# Substitutions in a nanobody designed against a Streptomyces ABM domain protein

The target is an ABM domain-containing protein from Streptomyces.

Target sequence: MPILAYHHSPDWTQELYQATIDQVIPDPDNLPSGMIAHYAAPLEGGGWQVVDVWESAEHHDRFLRERVIPAAQELNAPPFETEMTELYNSLIA

Starting nanobody, numbered sequentially along the chain: QLQLVESGGGLVQAGGSMRLSCAASRNISLYEMGWHRQAPGKQRELVAKIVMDETDYADSVKGRFTISRDNTKNTVYLQMNSLKVEDTAVYYCAATDLWDDEEYWGQGTQVTVSS

All structures and outcomes described here are computed predictions, and none has been tested by experiment.

## Round 1: M52V

The substitution M52V, in the binder's CDR2, greatly increases predicted affinity over the starting design. Methionine and valine both rest against D61, R62 and R65 on a target helix, so the partners alone do not explain the gain. The shorter, branched valine may fit this surface more easily, and nearby binder E54 now forms a salt bridge with target R65. This variant becomes the reference, the best design so far, on which further substitutions are made and judged.

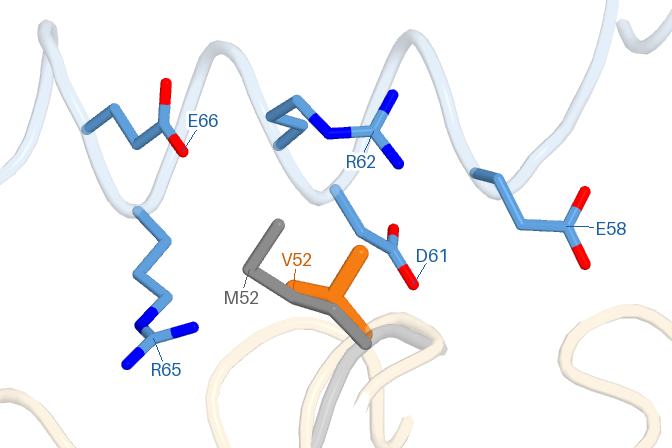
M52V beside target E58, D61, R62, R65 and E66, with the old side chain in gray, the new one in orange and target residues in blue. These views use one predicted model apiece and draw its polar contacts as dashes; the text goes by what most predictions agree on, which may be fewer bonds.

## Round 2: L30R, V52T and D101G

Together, L30R, V52T and D101G improve predicted binding. In CDR1, L30 lies against target L64 and I69, whereas R30 reaches a target loop, touching P79 and hydrogen bonding to the backbone of F80. Binder T52 keeps target D61 and R62 but loses R65, and position 101 in CDR3 has no lasting contact before or after.

Elsewhere, binder L98 gains a backbone hydrogen bond to target Q73, binder W99 gains a bond to the backbone of target A77, and binder T72 leaves target E86. The added hydrogen bonds plausibly help, although no single substitution can be credited. All three pass into the new reference.

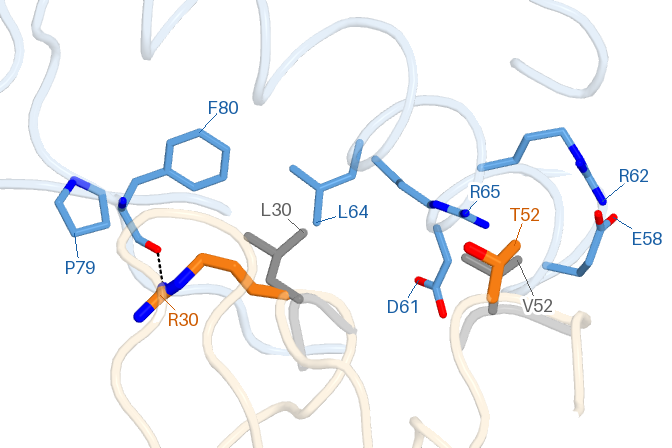
V52T and L30R with target D61, R62, L64, R65, P79 and F80.

## Round 3: N27Y and D53R

The variant carrying N27Y and D53R ranks far lower than the reference. It cannot be placed reliably on the target, so its contacts are unknown. In the reference, binder N27 touches target T82, and binder D53 forms a salt bridge with target R62 while lying near the like-charged E58. Arginine might suit E58 but repel R62, and tyrosine needs more room than asparagine. Neither substitution is kept.

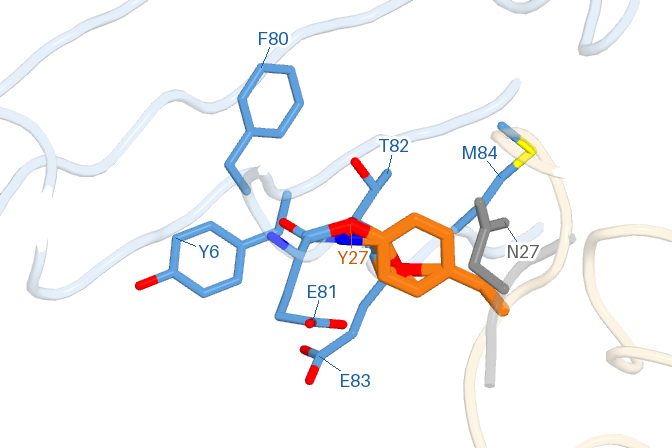
N27Y with target F80, E81, T82, E83 and M84.

## Round 4: T52V and D100T

With T52V and D100T, the modelled interaction gets stronger. Valine has a methyl group where threonine has a hydroxyl, and it restores the contact with target R65. Binder D100 has no stable partner, but T100 settles against target P79. Binder W99 also reaches target W12, binder D53 moves away from the like charge of target E58, and binder L98 loses target I69. Better nonpolar packing at either substituted position could account for the gain, and both changes enter the reference.

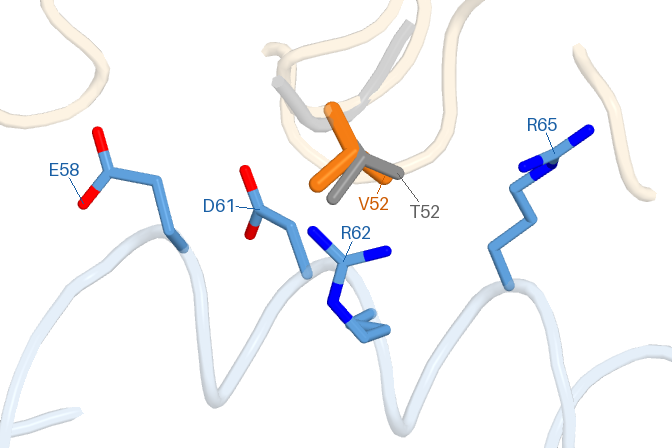
T52V with target E58, D61, R62 and R65.

## Round 5: W99I

W99I sharply reduces predicted binding. The CDR3 tryptophan contacts target W12, I69, A72 and the loop from A77 to F80, with hydrogen bonds to Q73 and A77. Isoleucine retains only I69, and binder R30 loses target P79 as well. Binder L98 regains I69, but a small aliphatic residue at 99 apparently cannot cover the surface that the broad indole ring spans. The reference keeps W99.

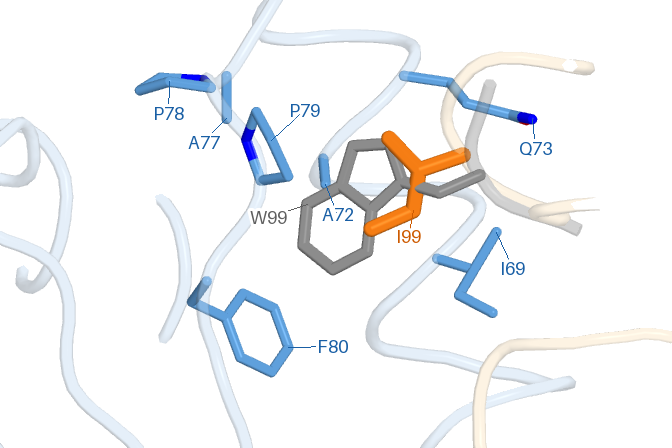
W99I among target I69, A72, Q73 and A77 to F80.

## Round 6: V52S

The calculation disfavors V52S. Serine touches only target D61, giving up valine's contacts with R62 and R65, while binder D53 comes back against target E58. Although those arginines end in charged groups, their stems offer a hydrocarbon surface, and serine is probably too small and polar to use it. Valine stays.

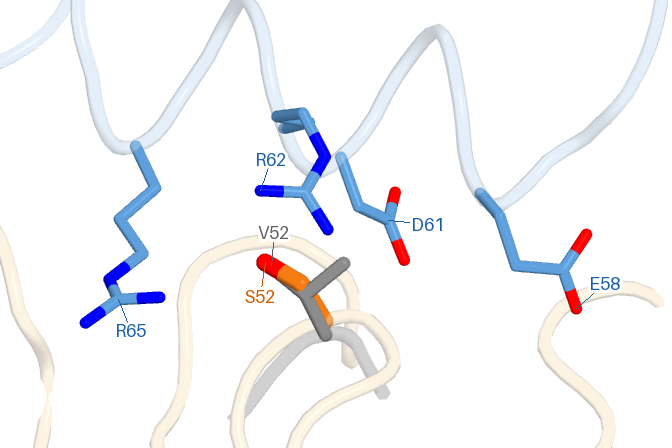
V52S beside target E58, D61, R62 and R65.

## Round 7: R30M

Predicted affinity decreases greatly with R30M. Methionine lies against target L64 and F80, but it leaves P79 and cannot donate arginine's hydrogen bond to the F80 backbone. CDR3 suffers too: binder L98, W99 and T100 lose their links to target Q73, W12 and P79, respectively. This suggests that R30 both holds the target loop and helps to seat CDR3, and it is retained.

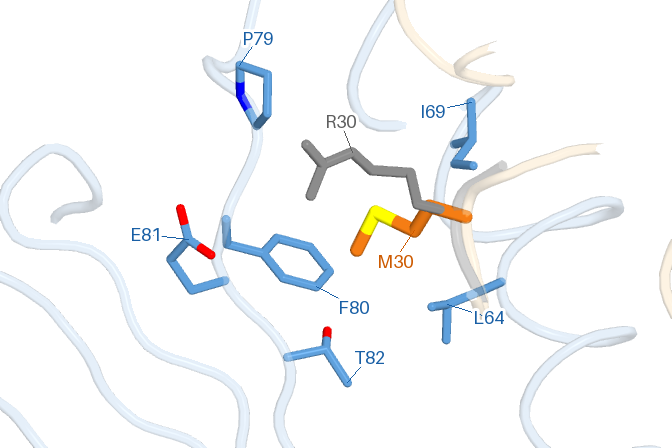
R30M with target L64, I69, P79 and F80.

## Round 8: N27L, E54Y and W99Y

Combining N27L, E54Y and W99Y makes the modelled interaction much weaker, and no dependable binding geometry emerges. Leucine replaces the polar amide beside target T82, E54Y removes the charge that pairs with target R65, and W99Y shrinks the ring against the target loop. Any of these could contribute, and the reference is unchanged.

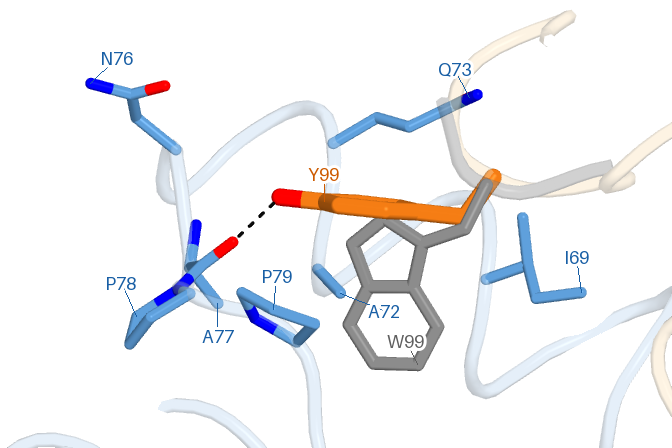
W99Y with target I69, A72, Q73 and N76 to P79.

## Round 9: N27D, S29A and D53I

The set N27D, S29A and D53I is strongly disfavored by the calculation. Binder D27 still touches target T82, though it now carries a charge. Binder A29 lacks the hydroxyl that bonds to target D61 and only grazes H60, D61 and L64. Binder I53 rests on target E58 and cannot form the salt bridge with R62. The loss of these polar links to the helix is a likely cause, but their separate costs are unknown. The variant is set aside.

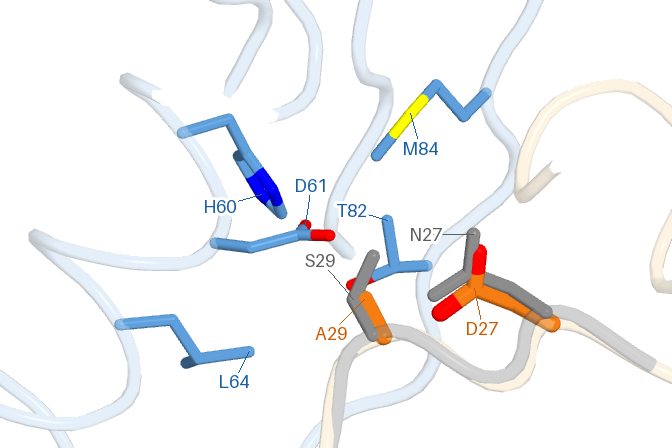
S29A and N27D with target H60, D61, L64, T82 and M84.

## Round 10: N27S and R30F

N27S with R30F ranks far below the reference. Serine preserves the contact with target T82, and phenylalanine meets target L64, F80 and T82 without bonding to the F80 backbone. Binder L98 loses its hydrogen bond to target Q73, and binder W99 loses both target W12 and its bond to A77. New contacts from framework N71 to target A57 and M84 do not compensate. The resemblance to R30M points toward position 30, although N27S may share the cost. Neither is carried forward.

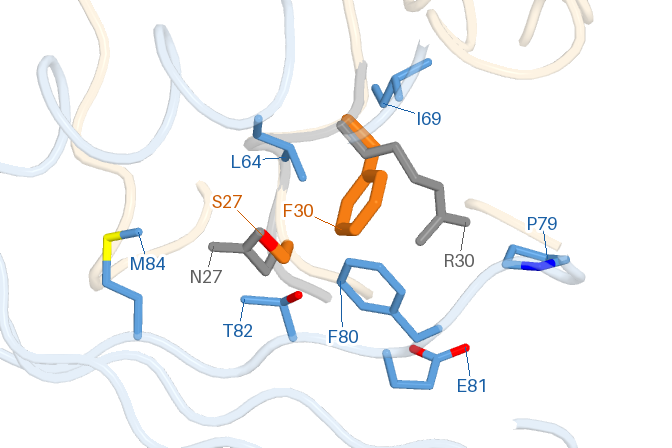
R30F and N27S with target L64, P79, F80, T82 and M84.

## Round 11: V52W and L98N

Predicted binding is much reduced by V52W and L98N. The tryptophan spreads over target D61, L64, R65 and I69 but leaves R62. Around it, binder V51 loses target R65, and salt bridges disappear between binder D53 and target R62 and between binder R69 and target D61. The large ring seems to displace its neighbors. Meanwhile, binder N98 only brushes target I69 and Q73, without leucine's backbone hydrogen bond. Either substitution may be responsible, and both are dropped.

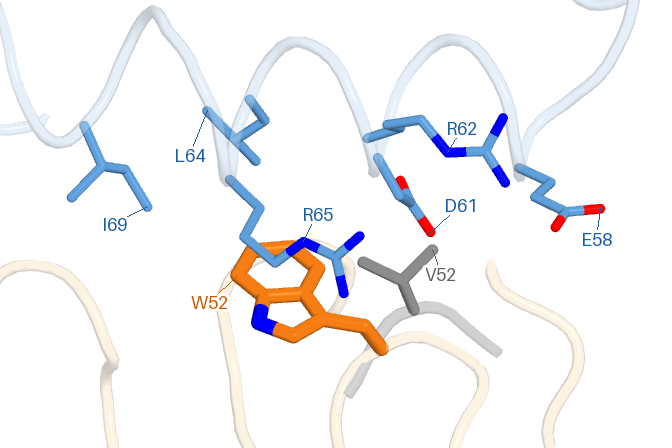
V52W with target D61, R62, L64, R65 and I69.

## Round 12: N27S, S29T and W99Y

When N27S, S29T and W99Y are made together, predicted affinity decreases steeply. Each looks conservative, since the first two stay polar and the third stays aromatic. Yet they simultaneously alter the residues facing target T82, D61 and the loop around P79. The modelled complex is too uncertain to show which change matters, and the reference stands.

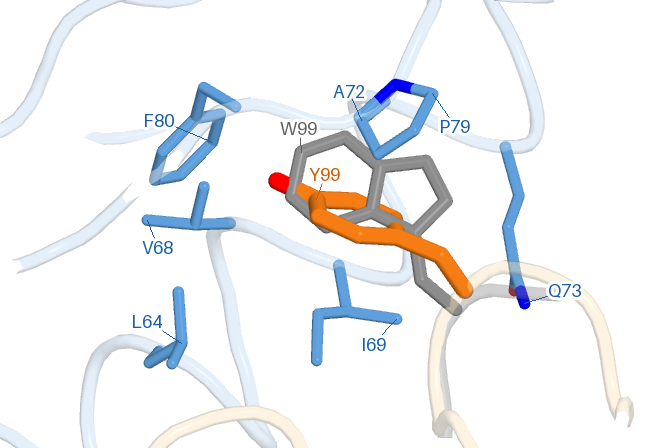
W99Y with target L64, I69, A72, Q73, P79 and F80.

## Round 13: R26Y, R30F and W99V

R26Y, R30F and W99V give a design that ranks far lower and has no well-defined position on the target. Tyrosine cannot reproduce the salt bridge from binder R26 to target E81, phenylalanine lacks a donor for the target F80 backbone, and valine offers little of tryptophan's surface. These explanations rest on the reference's contacts alone. None of the substitutions is adopted.

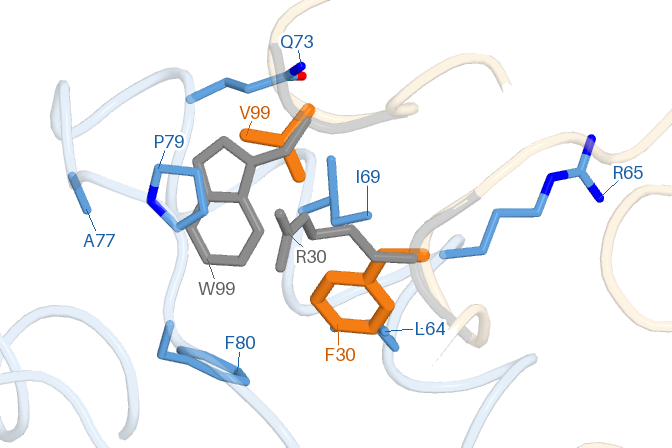
W99V and R30F, laid onto the reference pose, with target L64, I69, Q73, A77, P79 and F80.

## Round 14: N27Y

On its own, N27Y makes the modelled interaction far weaker. Tyrosine keeps asparagine's contact with target T82, adds H60 and M84, and hydrogen bonds to H60, so the contacts do not explain the result. One possibility is that the ring strains the CDR1 loop. A longer list of contacts need not mean a better design, and N27 remains.

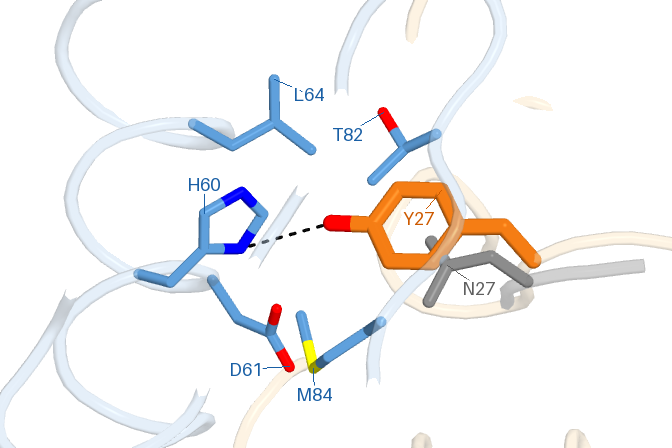
N27Y with target H60, D61, L64, T82 and M84.

## Round 15: E54D

E54D leaves predicted binding essentially unchanged. Aspartate is one methylene shorter than glutamate but still forms the salt bridge with target R65, perhaps because the flexible arginine can adjust. Binder D53 moves close to the like-charged target E58, with no evident net cost. Charge appears to matter more than length at position 54, and the reference keeps glutamate.

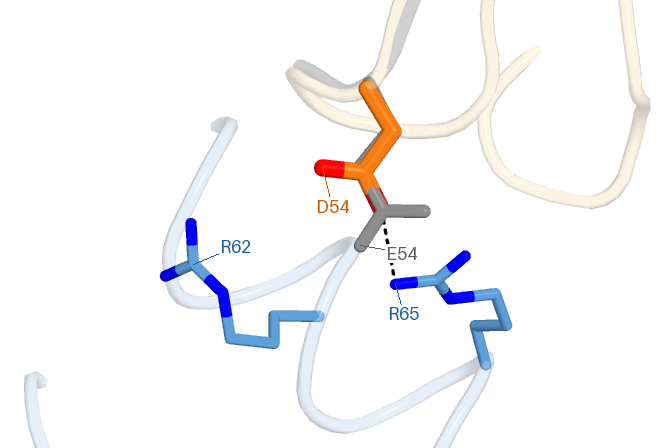
E54D beside target R62 and R65.

## Round 16: R26K, R30F and W99I

The combination of R26K, R30F and W99I is heavily disfavored by the calculation. Lysine maintains the salt bridge with target E81. Binder F30 contacts target L64 and F80 but lacks arginine's hydrogen bond, and binder I99 holds only target I69 and the backbone bond to Q73. Binder L98 picks up target I69, while binder T100 loses target P79. Since W99I alone is very costly, this round says little about lysine at 26. The reference is retained.

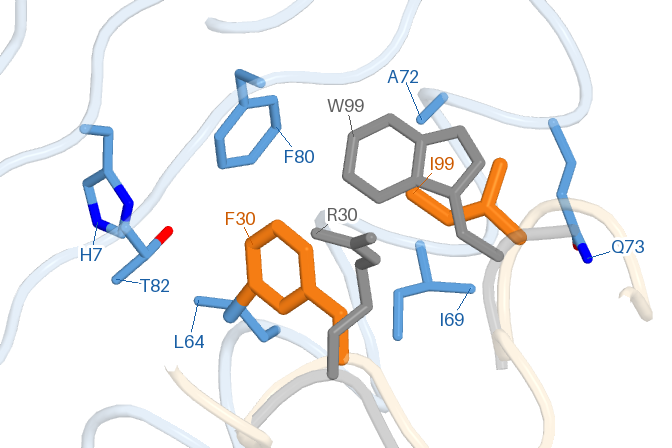
W99I and R30F with target L64, I69, A72, Q73, F80 and T82.

## Round 17: V52Q

V52Q causes a large decrease in predicted affinity. Glutamine still lies against target D61 and R62, and it hydrogen bonds to R65 and the backbone of E58. However, valine's packing against R65 is gone, as is the salt bridge between binder D53 and target R62. The new bonds may not repay these losses and the cost of stripping water from an amide. V52 is kept.

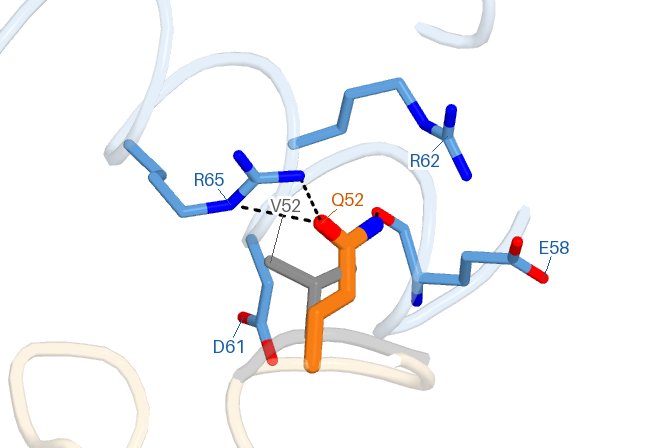
V52Q with target E58, D61, R62 and R65.

## Round 18: R30Y

With R30Y, predicted binding is greatly reduced. Tyrosine hydrogen bonds to target H7 and T82 and sits against L64, F80 and T82, but gives up P79 and the bond to the F80 backbone. Binder L98 again loses its bond to target Q73, and binder W99 no longer packs against target W12 or A77. Hydrogen bonds to other partners apparently cannot replace arginine's hold on the loop, so R30 stays.

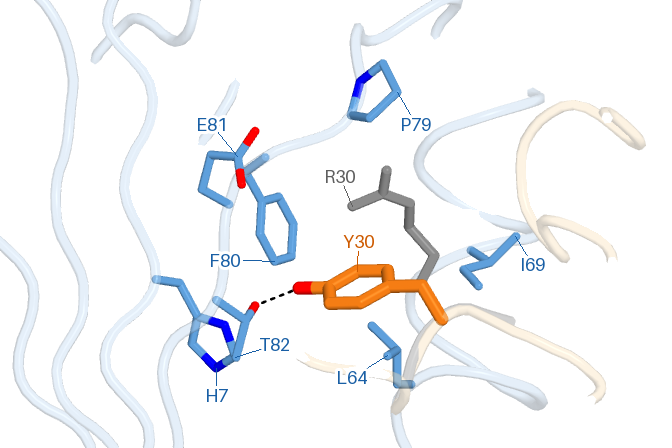
R30Y with target H7, L64, P79, F80 and T82.

## The highest-ranking design

The best design is the reference from round 4, which ranks far higher than the start and differs from it by L30R, M52V, D100T and D101G.

Final sequence: QLQLVESGGGLVQAGGSMRLSCAASRNISRYEMGWHRQAPGKQRELVAKIVVDETDYADSVKGRFTISRDNTKNTVYLQMNSLKVEDTAVYYCAATDLWTGEEYWGQGTQVTVSS

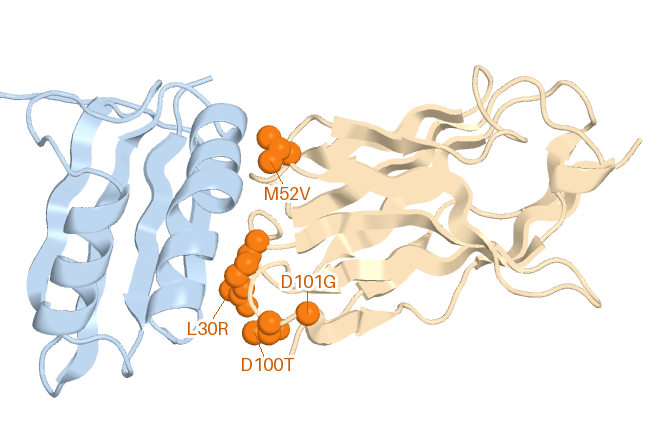
The whole final complex, with the target in pale blue, the binder in pale orange and side chains that differ from the start as orange spheres.

## What the target wants from a binder

At the target loop from A77 to F80, the predictions favor tryptophan at binder position 99 and arginine at 30. The tryptophan spans the loop and the adjacent helical residues I69 and A72, while the arginine bonds to the F80 backbone and seems to support CDR3. Binder L98 and T100 add contacts with target Q73 and P79, although neither is tested alone.

Along the target helix bearing D61, R62 and R65, the predictions favor compact, nonpolar valine at binder position 52, surrounded by complementary polar residues. Binder D53 pairs with target R62, and either acidic residue at 54 pairs with R65. Binder S29 and framework R69 and N71 engage target D61. On the target strand, binder R26 pairs with E81, binder N27 meets T82, and binder T72 rests on M84 and T85.

The calculation disfavors a smaller aliphatic residue at 99, methionine or an aromatic ring at 30, tyrosine at 27, and long or polar side chains at 52. It repeatedly ranks variants lower when they gain local contacts while their neighbors lose hydrogen bonds or salt bridges.